# Fitting a nanobody to a phage tail assembly protein

A glutamate projects from a helix of this phage tail assembly protein from Pseudomonadota, placing a negative charge beside a patch of greasy side chains. A 116-residue nanobody was modelled against that surface, and a script mutated it, always working from the best design so far, the baseline. The structures and binding effects are all computed estimates that experiments would have to confirm.

Target sequence: MVAKITKPAGADEDKKDLPAWLKPGDGFVDVVLSRALDLSGSKTTVLRVREVTVDDQLTVEEMKGSEARKEISLFANLCEVSPADIAKLPLRDYARLQASLGVFTD

Starting nanobody: QVQLVESGGGLVQPRGSLRLSCAASGFIVFAANMSWYRQAPGKEREMVSTIRRITGSTNYSDSVKGRFTISRDNAKNTVYLHMNSLKPEDTAVYYCNAKGFLINPWGQGTQVTVSS

Computed backbone of the complex, before any changes:
């Protein structure tokens, strides 16, 4: 589930709250990368992060491994890419993926 | 609107138990590092417990280890602090906080008073 993040300006309908690189859609959030990257042979500028399900939450919570490896596995599943593809993202782009989980609509 | 609302505080006898709730709206608790802090009168706010976003790994200050348990209910979008073996030193206003993305909201706090 993606939570809608509005600035803490209360309930007003001010729509200037999201960075340009987060593009919410119906059941997903598109994350614009800081530059084109080669992910498994595809030139990629946008990663689509699908909505997190209960199964995703259970899977990642029950995984073994480092905290970072668990997060990488979750994002790999949500973006439908390999864990290796996620692991080679520049840190600034990985931070964009992390932020995408905070963009959910209630 | 991103909002955190704490509840469940109250007056309790020493060695008693209490459960605090932090209901979140405008974001999902799964996506944030969720923490409980507390502040006693005249003291600085201190970390009590944290549950890591996504993975659910927990951490506790030394003063509460073994007595307090943080938990997360993703379906109810709520974080809990289960407090056991309460001591007068646990008397404080307890605050919920979310960190790890665009904003870091705080709740209004809930008073916990442990007295004989």

Numbering runs sequentially along each chain, without an antibody scheme. At the start, the binder's F30 in CDR1 and I54 in CDR2 lay against the hydrophobic patch around target V60 and L74. Binder R52, T55 and S57 surrounded the glutamate, target E67.

## 1. F27Y+N104D

With F27Y+N104D included, the binder was predicted to outbind the starting design, and it became the baseline. The pose shifted, and CDR1 position 27 went from grazing target D106 to grazing T105. Position 104 in CDR3 had no steady partner before or after, so these contacts do not explain the gain.

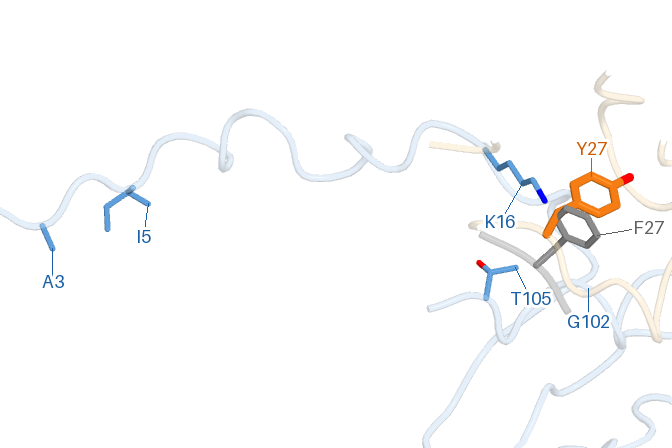
F27Y near target G102 and T105, with the old side chain gray, the new one orange and target residues blue. Throughout, dashed lines are the polar contacts of just the one model drawn; only those that persist from model to model count as bonds in the text.

## 2. I28Y+R53H

The I28Y+R53H variant lost predicted affinity. The binder took a different pose, with position 28 leaving target F104 and T105 for L91, R92 and A95. In CDR2, R53 had only brushed the target, whereas H53 hydrogen-bonded to the backbone of target A99. The new contacts apparently did not make up for the old arrangement.

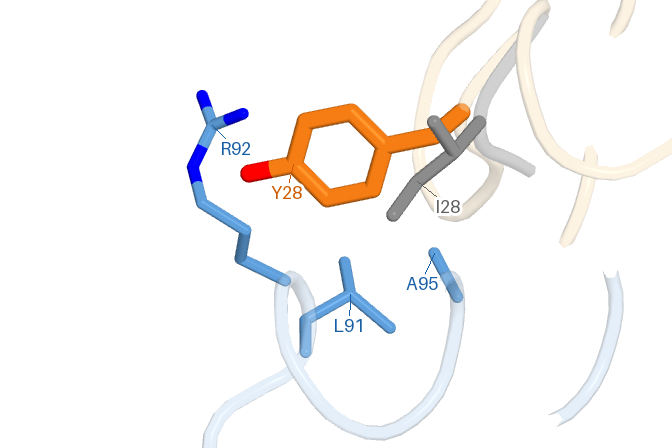
I28Y with target L91, R92 and A95, the old binder laid onto the new pose.

## 3. F30Y

In the F30Y variant, modelled binding was weaker than in the baseline. The ring kept target V52 and Q57 but lost V60 and L74, and the shifted pose broke the salt bridge from framework R72 to target E61. In this setting, the added hydroxyl may have fitted the greasy patch poorly.

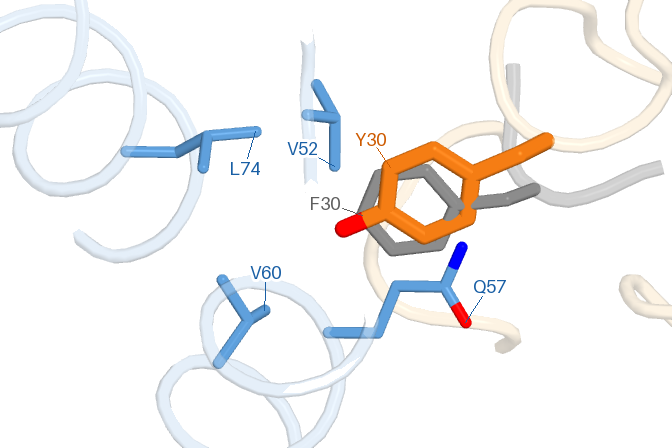
F30Y with target V52, Q57, V60 and L74.

## 4. F101N

Basically, F101N pushed predicted binding upward, and it was carried forward. This CDR3 residue traded packing against target A99 for a hydrogen bond to the backbone of Q98, while binder L102 picked up A99. The smaller amide probably added a polar contact while letting its neighbour do the packing.

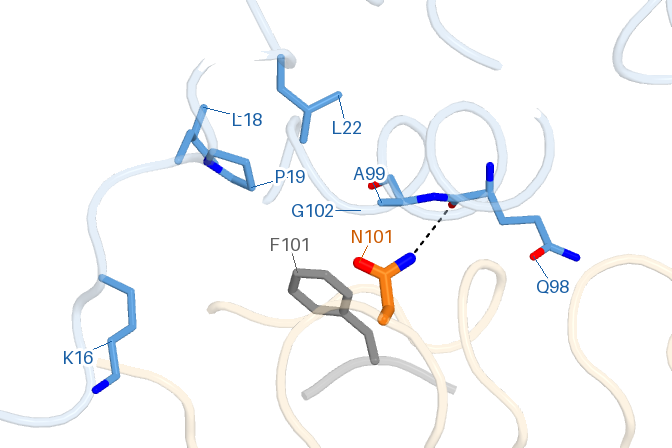
F101N near target P19, Q98 and A99.

## 5. F30Y+L102R

With F30Y+L102R included, the binder was expected to fall far short of the baseline. Binder positions 30 and 54 both lost target V60, and R102 kept target P19 but gave up A99. Both mutations put polar groups on nonpolar surfaces, a plausible source of the loss.

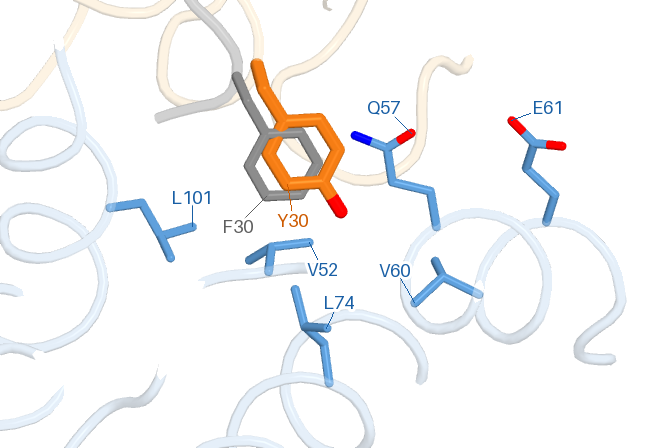
F30Y near target V52, Q57, V60 and L74.

## 6. N101M+L102R

The N101M+L102R variant lost a great deal of computed affinity. Binder M101 rested against target G102, but its side chain could not supply the hydrogen bond to Q98. Position 102 moved from target P19 and A99 to L18, and binder I28 lost touch with target G102.

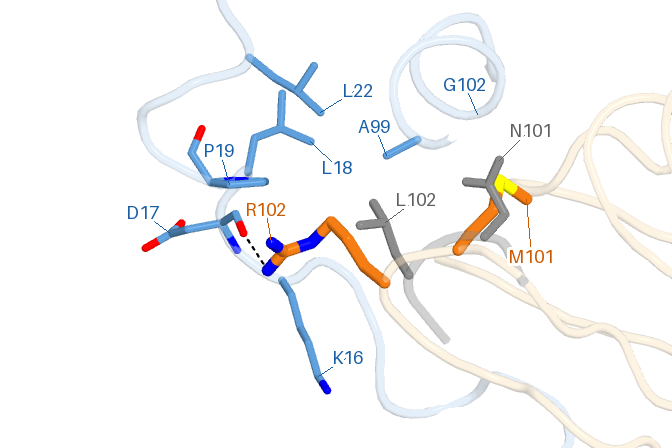
N101M+L102R near target L18, P19, A99 and G102.

## 7. L102V+D104N

In the L102V+D104N variant, predicted binding was far weaker than in the baseline. Leucine had spanned target P19 and A99, while valine only skimmed A99, suggesting that it was too short. Binder position 104 still had no steady contact, though removing its charge may also have mattered.

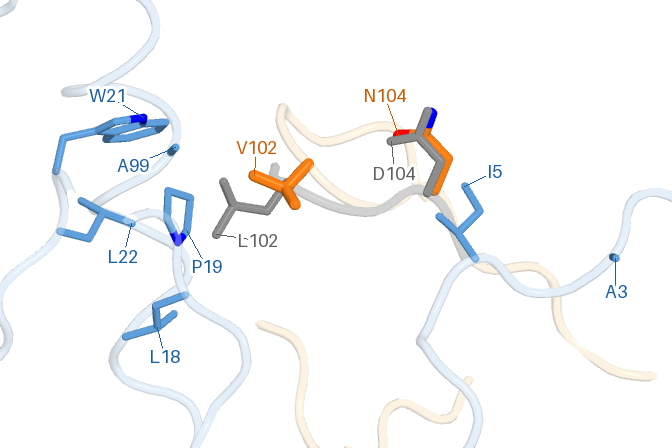
L102V+D104N with target P19, W21 and A99.

## 8. T55R+S57H

T55R+S57H pushed predicted binding sharply downward. The small CDR2 hydroxyls had both hydrogen-bonded to target E67, and with bulkier replacements the binder could not be placed reliably. Arginine might seem a natural partner for glutamate, but fit probably mattered more than charge.

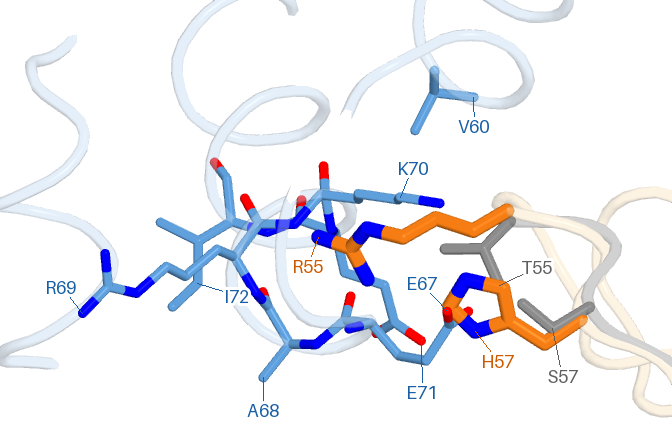
T55R+S57H laid onto the earlier pose, near target E67, K70 and E71.

## 9. L102R

With L102R alone, the binder was predicted to underperform the baseline. Arginine kept target P19 and added a hydrogen bond to the backbone of D17, but lost A99. Leucine's nonpolar bridge between loop and helix seems to have been worth more.

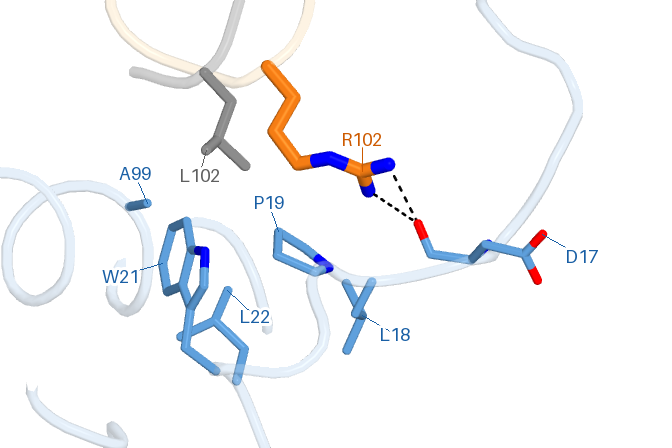
L102R near target D17, P19 and A99.

## 10. I28E+N97R

The I28E+N97R variant suffered a large drop in predicted affinity, with no dependable pose. Binder I28 had nestled against target G102, F104 and T105, an unlikely home for a carboxylate. Binder N97 had made no steady contact, but arginine there could have disturbed CDR3.

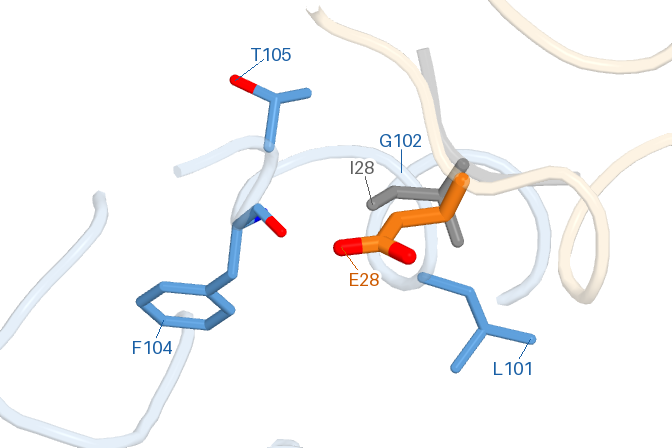
I28E laid onto the earlier pose, near target G102, F104 and T105.

## 11. R52S+I103M

In the R52S+I103M variant, computed binding was much weaker than in the baseline, and the pose was uncertain. Serine could not replace the salt bridges from binder R52 to target E67 and E71. That is the likelier cause, since I103 in CDR3 had no steady partner in the baseline, but neither mutation was tried alone.

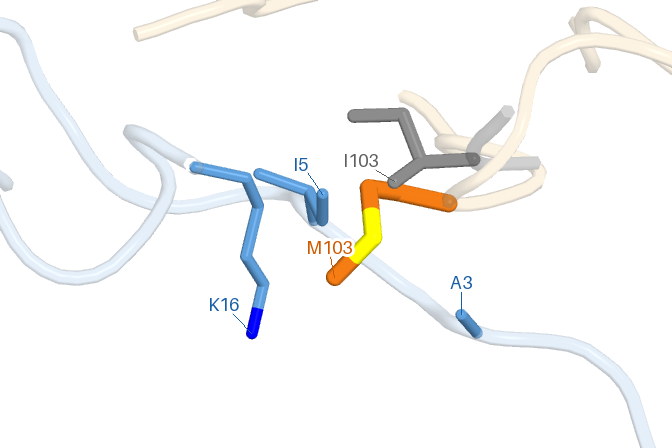
I103M laid onto the earlier pose, with target A3, I5 and K16.

## 12. Y27W+L102P

Basically, Y27W+L102P sent modelled binding steeply downward and left no trustworthy pose. Binder Y27 had only grazed target T105, while L102 had lain against P19 and A99. Proline may have removed that packing and bent CDR3, though the bulky tryptophan could share the blame.

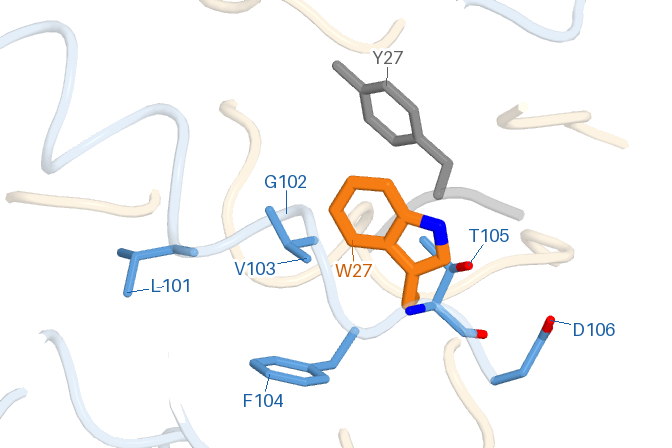
Y27W laid onto the earlier pose, near target G102, T105 and D106.

## 13. Y27L+I54D

With Y27L+I54D included, the binder was expected to trail the baseline badly, and it found no convincing pose. Binder I54 had sat among target V60, E71, L74, F75 and L101. Aspartate would bring a negative charge into a greasy pocket beside a glutamate, probably a greater cost than changing the peripheral binder Y27.

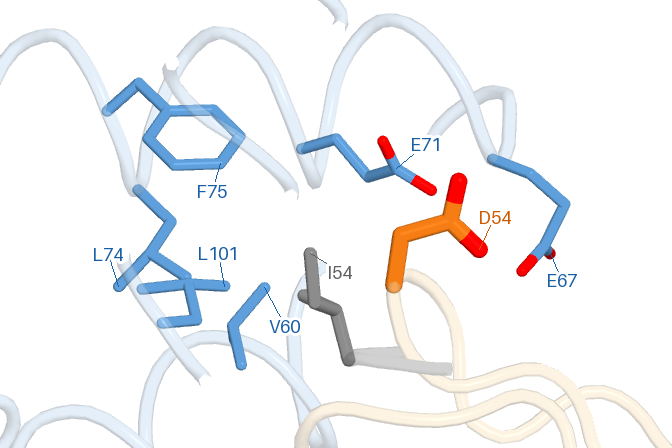
I54D laid onto the earlier pose, among target V60, E71, L74, F75 and L101.

## 14. I28M+T55R

The I28M+T55R variant lost much of its predicted affinity and could not be positioned with confidence. Methionine kept binder position 28 hydrophobic but changed its shape. Arginine removed threonine's hydroxyl from target E67 and put a positive charge near K70, which may explain why both variants containing T55R fared poorly.

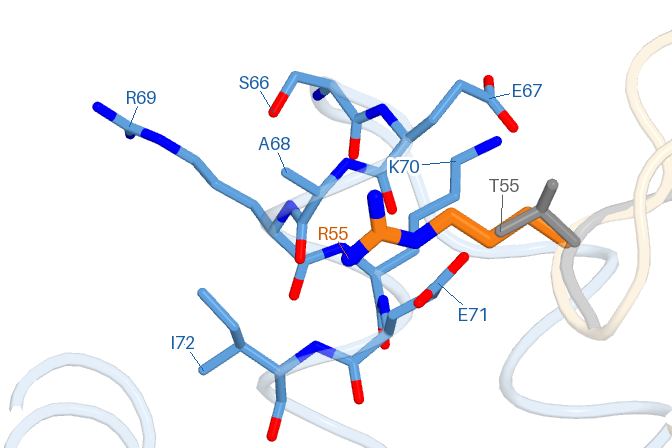
T55R laid onto the earlier pose, near target E67, R69 and K70.

## 15. G26D

In the G26D variant, modelled binding was far weaker than in the baseline. This CDR1 glycine had only brushed target T105, and aspartate found no lasting partner, so the contacts explain little. The loop may need glycine's backbone freedom.

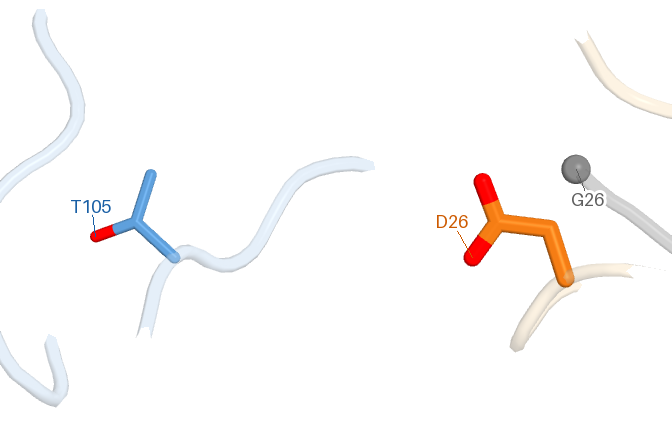
G26D with target T105.

## 16. I28L+F30Y

I28L+F30Y pushed predicted binding upward, and the pair joined the baseline. Binder L28 lay against target G102 and F104 and formed a backbone-to-backbone hydrogen bond with G102. Binder Y30 kept target Q57 but left V52, V60 and L74 for L101.

In the shifted pose, binder Y27 reached target G102 and binder L102 reached W21, although the framework lost its bonds to target E61. F30Y had hurt in earlier variants, so leucine may have allowed a pose that suited tyrosine. I28L was never tried alone.

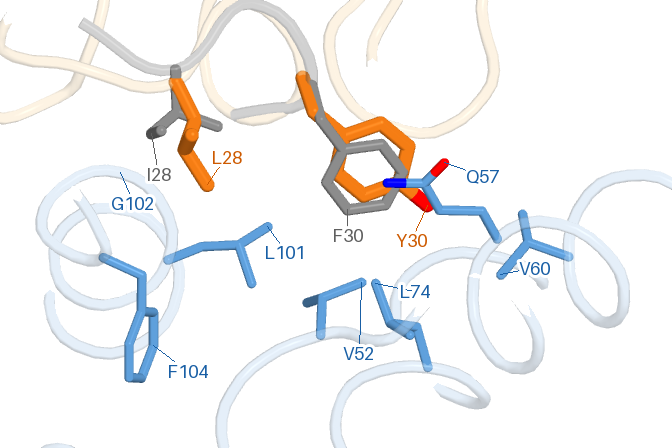
I28L+F30Y near target Q57, L101, G102 and F104.

## 17. L28S

With L28S included, the binder was predicted to fall far below the baseline, with no reliable pose. Serine has the same backbone groups for hydrogen bonding, but lacks leucine's nonpolar bulk. Packing against target G102 and F104 was probably what held that backbone in place.

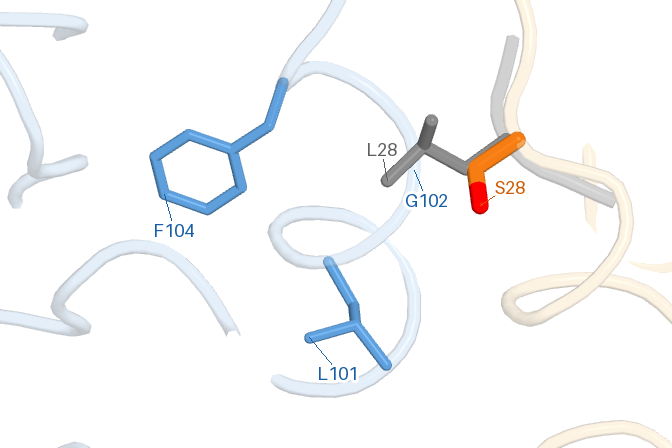
L28S laid onto the earlier pose, near target L101, G102 and F104.

## What this target wants

The best design was variant 16, carrying F27Y+I28L+F30Y+F101N+N104D. Its predicted binding was far better than that of the starting design, and its interface was modelled with confidence.

Final nanobody: QVQLVESGGGLVQPRGSLRLSCAASGYLVYAANMSWYRQAPGKEREMVSTIRRITGSTNYSDSVKGRFTISRDNAKNTVYLHMNSLKPEDTAVYYCNAKGNLIDPWGQGTQVTVSS

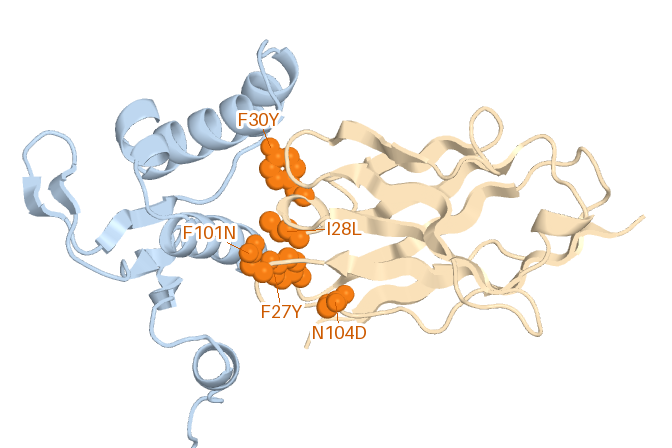
The final complex, with the target pale blue, the binder pale orange and side chains that differ from the start as orange spheres.

The predictions favor aliphatic side chains at the binder's hydrophobic anchors: L28 against target G102 and F104, I54 against L74, F75 and L101, and L102 across P19, W21 and A99. They also favor keeping the polar side of CDR2, with R52 paired to target E71 and the small hydroxyls of T55 and S57 on E67. Asparagine did better than phenylalanine at binder position 101, while tyrosine at 30 came out ahead only alongside L28.

The predictions argue against charged or small residues at the anchors, bulky ones at binder positions 55 and 57, and aspartate in place of G26. The evidence is most direct for L28S, L102R and G26D, each tried alone; the other warnings rest on paired mutations.